User: The target is a GNAT-family N-acetylglutamate synthase from Thermoactinomycetaceae, possibly one domain of it.

Target sequence: MYSVRQANTKDRETIVRLLRQASVSDWGVECHPENFLMVDDCRSHQSVGTVGLEVYGTKGVLRSFVLEKRFRNAKSILELIGVILSHVQRSSLQEIYLITGINPDIFQVFGFEPLDWESLPEEIRSSAQNRNVGPQEGIPMIYRCGNNSSTKIEWDSKKV

Starting binder: SEEELLERLIEYVKKFVEYRKKAEFFYDPDDPNRLYAKFPGDFEYPDDDEGLELLKKVINSIIQ

Advisor: Every structure and binding outcome here is computed, not measured.

User: The first step is Y36->E + Y45->A + K56->R + I59->E. Binder Y36 touches target M1, S3 and C42; Y45 touches A74 and L78; K56, R72; and I59, F65, I77 and I81. Is the predicted binding stronger or weaker?

Advisor: Neither, so the start remains the reference. Binder A45 loses its contacts, while E59 trades hydrophobic packing for a salt bridge with target R72, perhaps compensating.

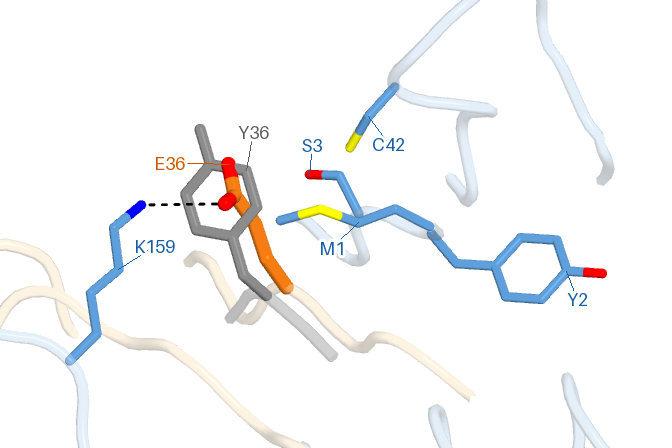
Y36->E near target M1, S3 and C42, with the old side chain gray, the new orange and target residues blue. Only one of the repeated predictions is pictured each time, with dashes for its possible hydrogen bonds; some don't hold up in repeat predictions, and the text doesn't count them.

User: Next is R20->A + E24->D + K38->E + V58->T. R20 hydrogen-bonds to target G82 and S86, E24 has no steady partner, K38 touches M1, and V58 meets I102, I106 and F107. Does predicted affinity stay intact?

Advisor: It increases, making this the reference. A20 loses those bonds, but T58 keeps valine's shape and adds a hydrogen bond to target N103. That may help, though no replacement is isolated.

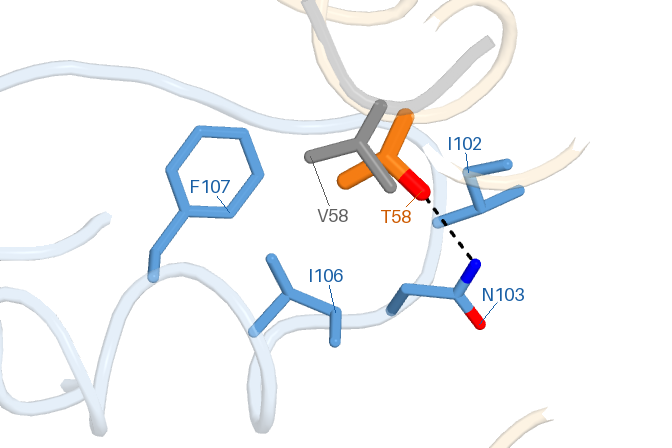
V58->T beside target I102, N103, I106 and F107.

User: In N33->G + L52->M, N33 grazes target V4, R5, Q6 and H87, and L52 touches N73 and A74. Is the computed effect positive, negative or null?

Advisor: Null, so the reference stays. G33 remains peripheral and M52 keeps target A74, suggesting tolerant positions.

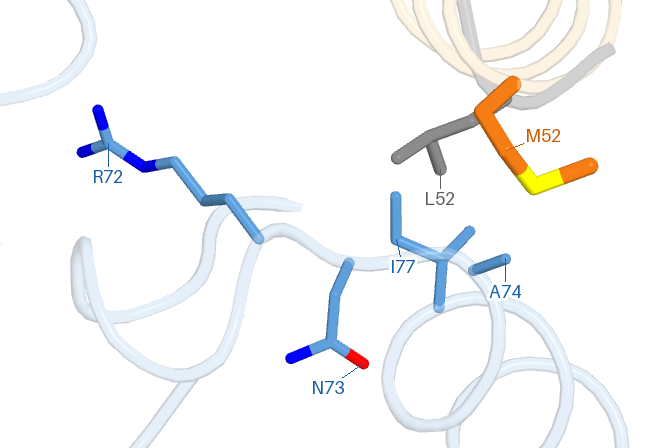
L52->M near target N73 and A74.

User: V13->W + Q64->S alters a valine against target V109 and F110, and a glutamine bonded to target R63, S64 and R131. Would skipping it mean missing a better binder?

Advisor: No, predicted binding falls sharply. The new serine keeps those bonds. W13 reaches target L78, but T58 loses N103, so tryptophan's bulk may disturb the fit.

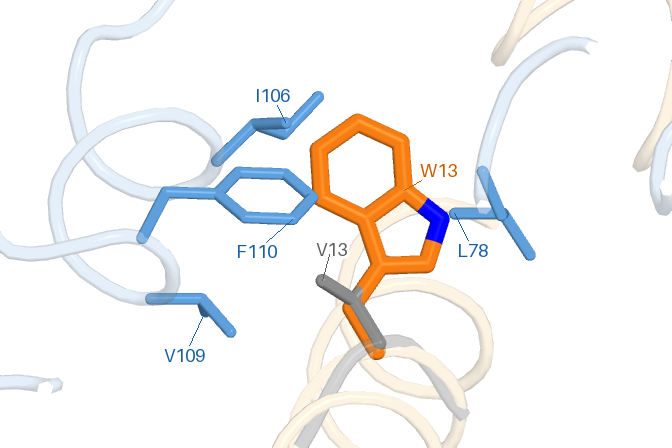
V13->W among target L78, I106, V109 and F110.

User: What about E38->L + F39->V? E38 touches target M1, and F39 rests on E79 and V83. Stronger or weaker?

Advisor: Weaker, by prediction. L38 only brushes target M1, and V39 loses V83, probably because valine lacks the ring's reach.

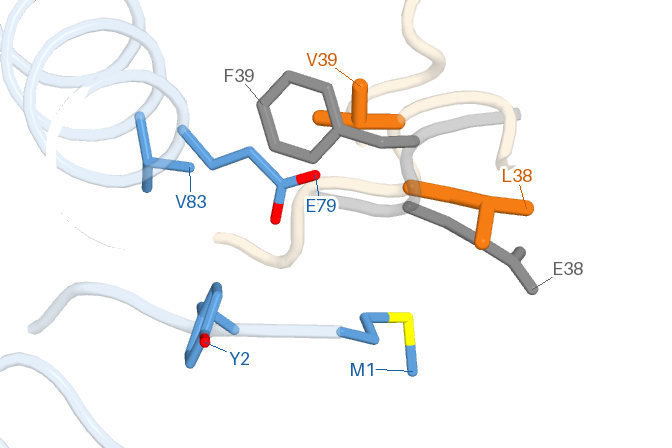
E38->L + F39->V near target M1, E79 and V83.

User: Does affinity survive Y45->I + L52->H? Y45 now lies against target A74, K75 and L78 and hydrogen-bonds to E79; L52 meets N73 and A74.

Advisor: Yes, it is predicted to hold, and the reference stands. I45 keeps only target K75, and H52 only A74, so the tyrosine's broad contact looks dispensable.

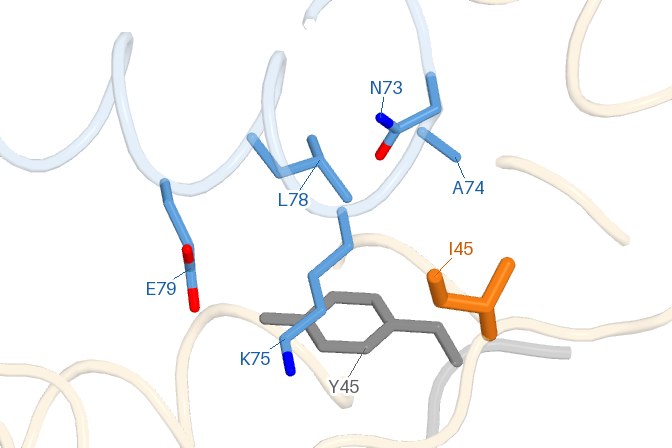
Y45->I beside target A74, K75, L78 and E79.

User: Consider L9->M + V13->W + N33->D + Y45->L. L9 touches target I106, V13 meets V109 and F110, N33 is peripheral, and Y45 covers A74, K75, L78 and E79. Which way does affinity move?

Advisor: Steeply down in the prediction. The binder shifts, M9 loses contact, and W13 leaves target F110 for neighbors including N103 and D105. Tryptophan's size is again suspect.

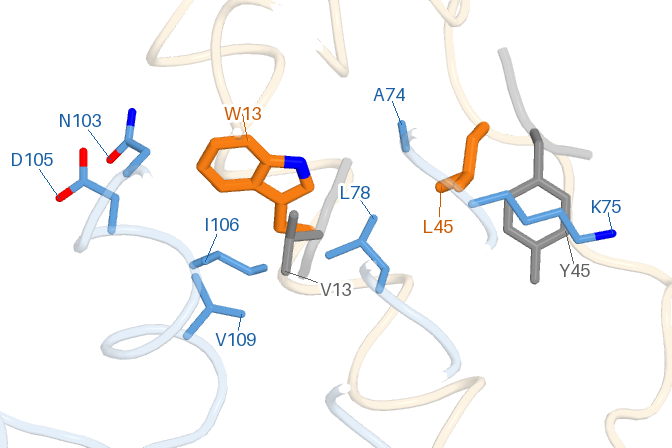
V13->W + Y45->L near target K75, L78, I106 and V109.

User: I'm tempted to drop F16->D + F39->V + I59->L + I63->M. F16 touches target L78 and E79; F39, E79 and V83; I59, F65 and I81; and I63, I99, V133 and E137. Would I miss anything?

Advisor: No, predicted binding is far worse, and no reliable arrangement emerges. Aspartate beside acidic target E79 could be unfavorable, but there are no contacts to confirm it.

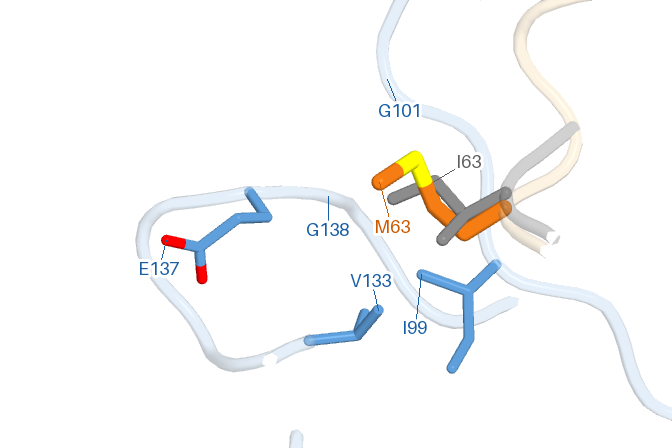
I63->M with target I99, V133 and E137.

User: How does Y12->F + F25->Q + Y45->H + L54->I compare? Y12 touches target L78, F25 meets S86 and R90, Y45 covers the patch around K75, and L54 grazes N103.

Advisor: It is predicted to be much weaker. F12 keeps target L78, H45 keeps only K75, and Q25 abandons the helix for W155. Losing the ring at 25 may matter, as may reshaping 54.

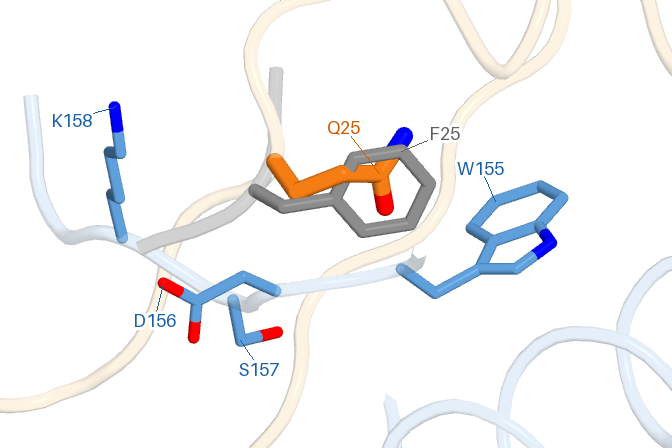
F25->Q near target W155 and S157, with the old binder laid onto the new pose.

User: Take S1->M + Y36->K + T58->V + I59->F. S1 has no steady partner, Y36 touches target M1, S3 and C42, T58 bonds to N103, and I59 meets F65 and I81. Is affinity preserved?

Advisor: No, predicted affinity drops. V58 cannot hydrogen-bond to target N103, and F59 reaches L67, I77 and L80. The missing bond or the larger ring could be responsible.

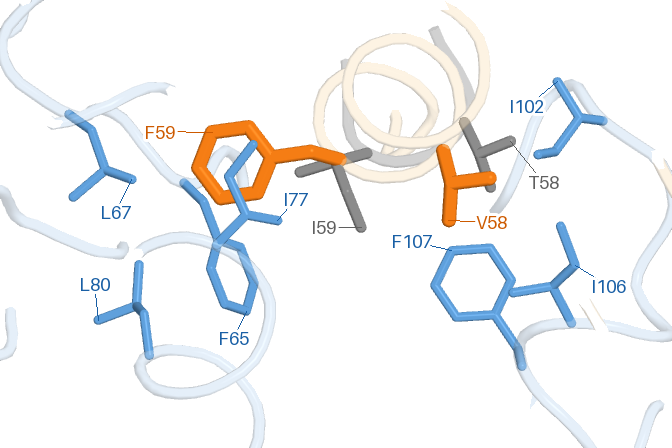
T58->V + I59->F near target F65, I77, I106 and F107.

User: L54->R + T58->V replaces the leucine skimming target N103 and the threonine bonded to it. Positive, negative or null?

Advisor: Strongly negative, as modelled. R54 finds no steady partner, and V58 keeps its hydrophobic contacts without the bond. Leucine 54 may support the binder's own fold.

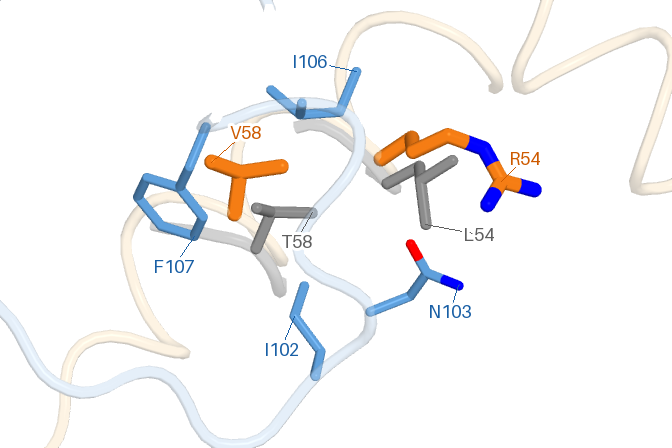
L54->R + T58->V near target I102, N103, I106 and F107.

User: Is I10->Y + L54->S worth keeping? I10 lightly touches target D105, I106 and V109, and L54 grazes N103.

Advisor: No, predicted binding declines sharply, although Y10 settles against target D105 and V109. S54 has no steady contact. Every replacement of L54 accompanies a large loss, which its slight target contact doesn't explain.

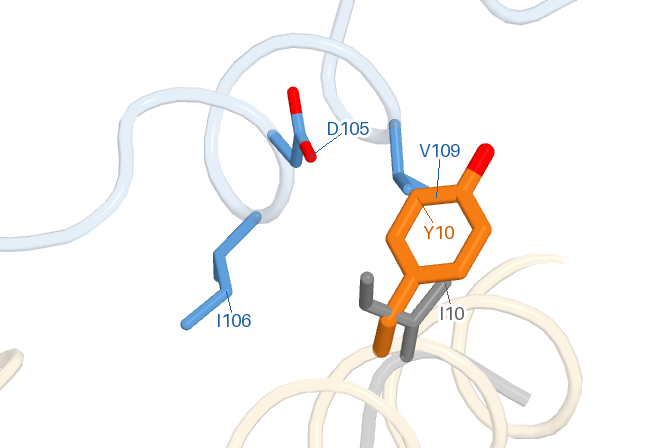
I10->Y beside target D105, I106 and V109.

User: In Y45->S + I62->R, Y45 covers the target patch around K75, and I62 sits against R63, L98 and F107. Stronger or weaker?

Advisor: Weaker in the model. R62 moves to target G101 and I102, and T58 loses N103. Since position 45 tolerates alanine, the likelier cause is putting a charge into a largely hydrophobic site.

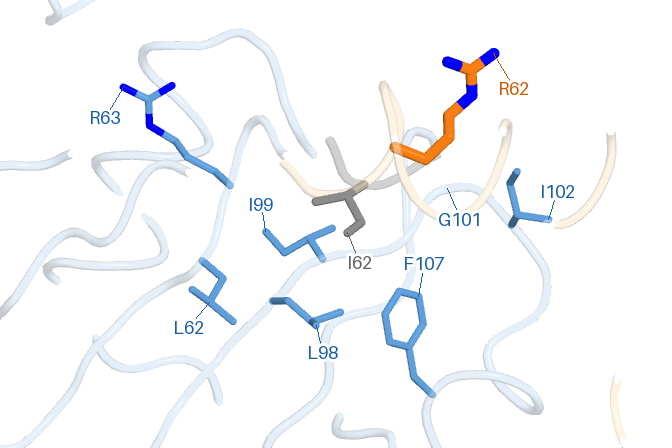
I62->R near target R63, L98, G101, I102 and F107.

User: Does A37->G + K56->I leave affinity intact? A37 pairs backbones with target Y2 and touches V83; K56 bonds to R72's backbone.

Advisor: Predicted affinity rises, and this becomes the reference. G37 keeps the pairing, which needs no side chain, and I56 lies against target I77. That hydrophobic match is a plausible gain, though glycine may contribute.

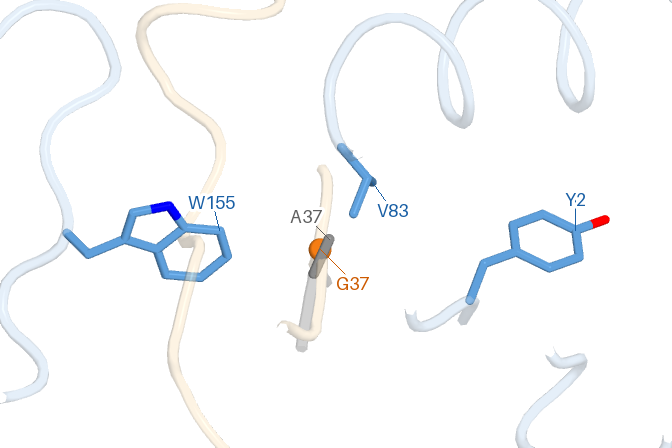
A37->G near target Y2, V83 and W155.

User: What is the effect of Y12->F + Y36->I? Y12 touches target L78, and Y36 meets M1, S3 and C42.

Advisor: Positive by prediction, giving a new reference. F12 keeps target L78, and I36 keeps M1 and C42. No new contact explains the gain, though isoleucine generally suits a strand.

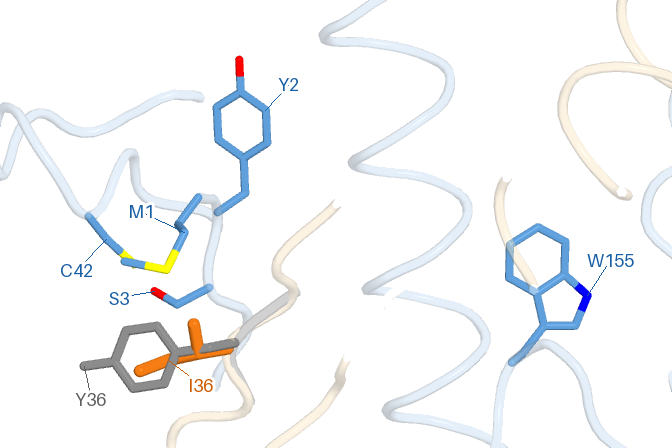
Y36->I beside target M1, S3 and C42.

User: Would dropping V13->A + I59->F cost me a better binder? V13 touches target V109 and F110, and I59 touches F65.

Advisor: No, computed binding declines. A13 keeps both partners, and F59 adds target I81, I106, F107 and F110. Alanine may underfill its site, or the ring may crowd the interface.

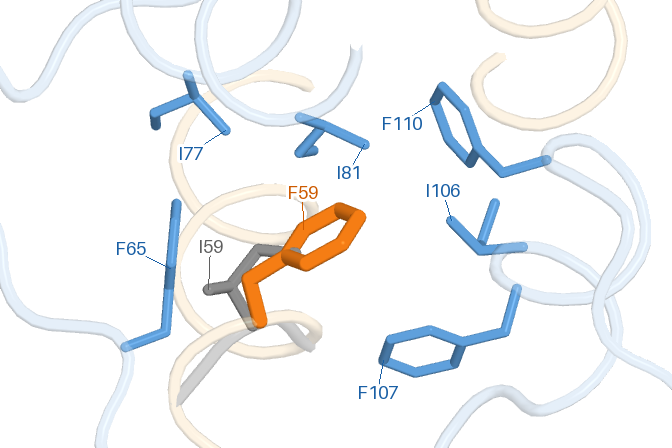
I59->F among target F65, I81, I106, F107 and F110.

User: With E38->M + I62->V, E38 touches target M1, and I62 meets R63, L98 and F107. Stronger or weaker?

Advisor: About on par in the prediction, so the reference stays. M38 keeps target M1, and V62 touches F65 and F107. A smaller branched hydrophobic residue apparently suffices.

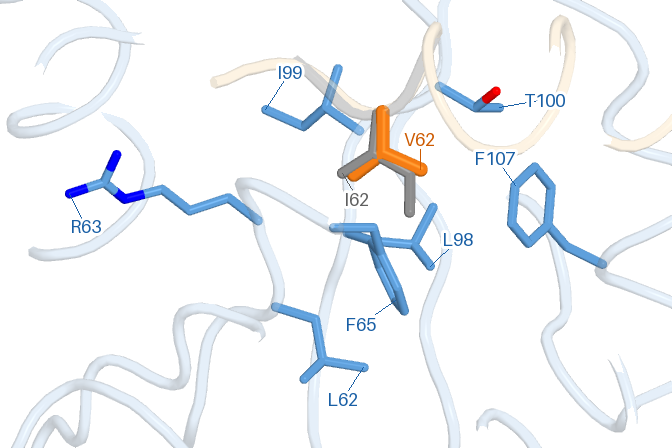
I62->V near target F65, L98 and F107.

User: Does affinity withstand S61->I + Q64->D? S61 hydrogen-bonds to target T100 and G101; Q64 touches target V24 and S64, and its backbone bonds to R63 and R131.

Advisor: No, predicted affinity falls steeply, despite a salt bridge from D64 to target R63. I61 loses both hydrogen bonds, and binder I63 loses its backbone pairing with I99. The tail probably depends on that network.

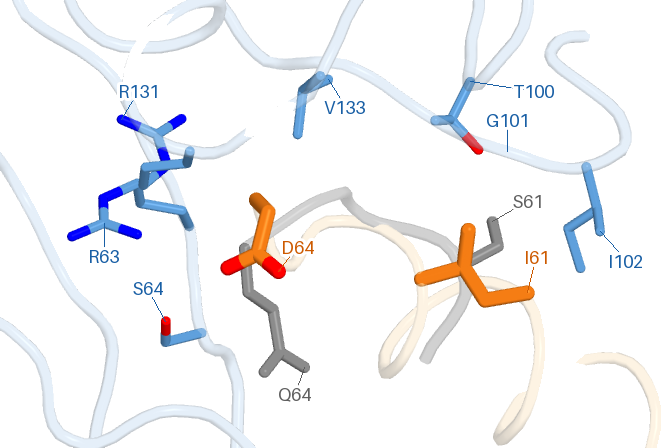
S61->I + Q64->D near target R63, T100, G101 and R131.

User: In E38->A + F39->M, E38 touches target M1 and F39 touches E79. Positive, negative or null?

Advisor: Strongly negative, as computed. Both contacts persist, so they don't explain it. Every variant lacking F39 fares worse, hinting that the ring matters, though it is never replaced alone.

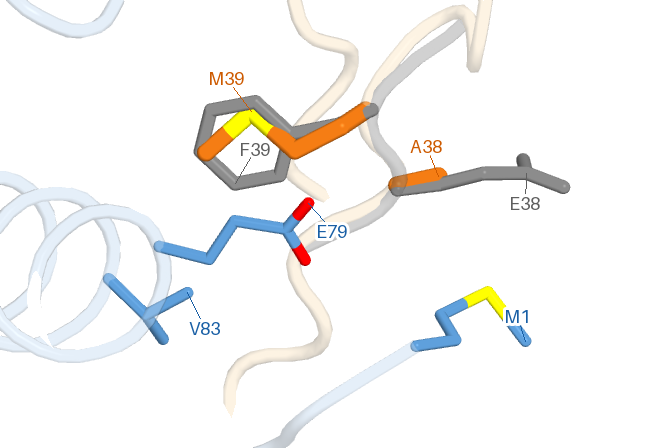
E38->A + F39->M near target M1, E79 and V83.

User: Which design comes out best, and what does this target want?

Advisor: The best carries R20->A + E24->D + K38->E + V58->T, then A37->G + K56->I, then Y12->F + Y36->I. It is predicted to bind far better than the start, with a confidently modelled interface.

Final binder: SEEELLERLIEFVKKFVEYAKKADFFYDPDDPNRLIGEFPGDFEYPDDDEGLELLIKTINSIIQ

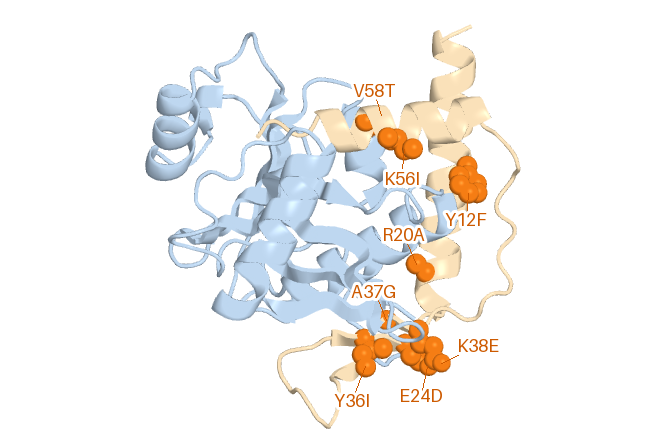
The final complex, with the target pale blue, the binder pale orange and side chains that differ from the start as orange spheres.

The predictions favor backbone pairing at two sites: binder L35 and G37 with target V4 and Y2, and binder S61 and I63 with target G101 and I99. Hydrophobic side chains cover the target's helices, with F12 and F16 on L78, V13 on V109 and F110, I56 on I77, and isoleucine or valine at 62 on F107. Small hydroxyl-bearing residues suit 58 and 61, bonding to target N103 and T100.

They also favor keeping binder F25, F39 and L54, while 33, 45 and 52 look permissive. They disfavor tryptophan at 13, aspartate at 16, phenylalanine at 59, isoleucine at 61 and arginine at 62. Because replacements always come in groups, each preference is an inference.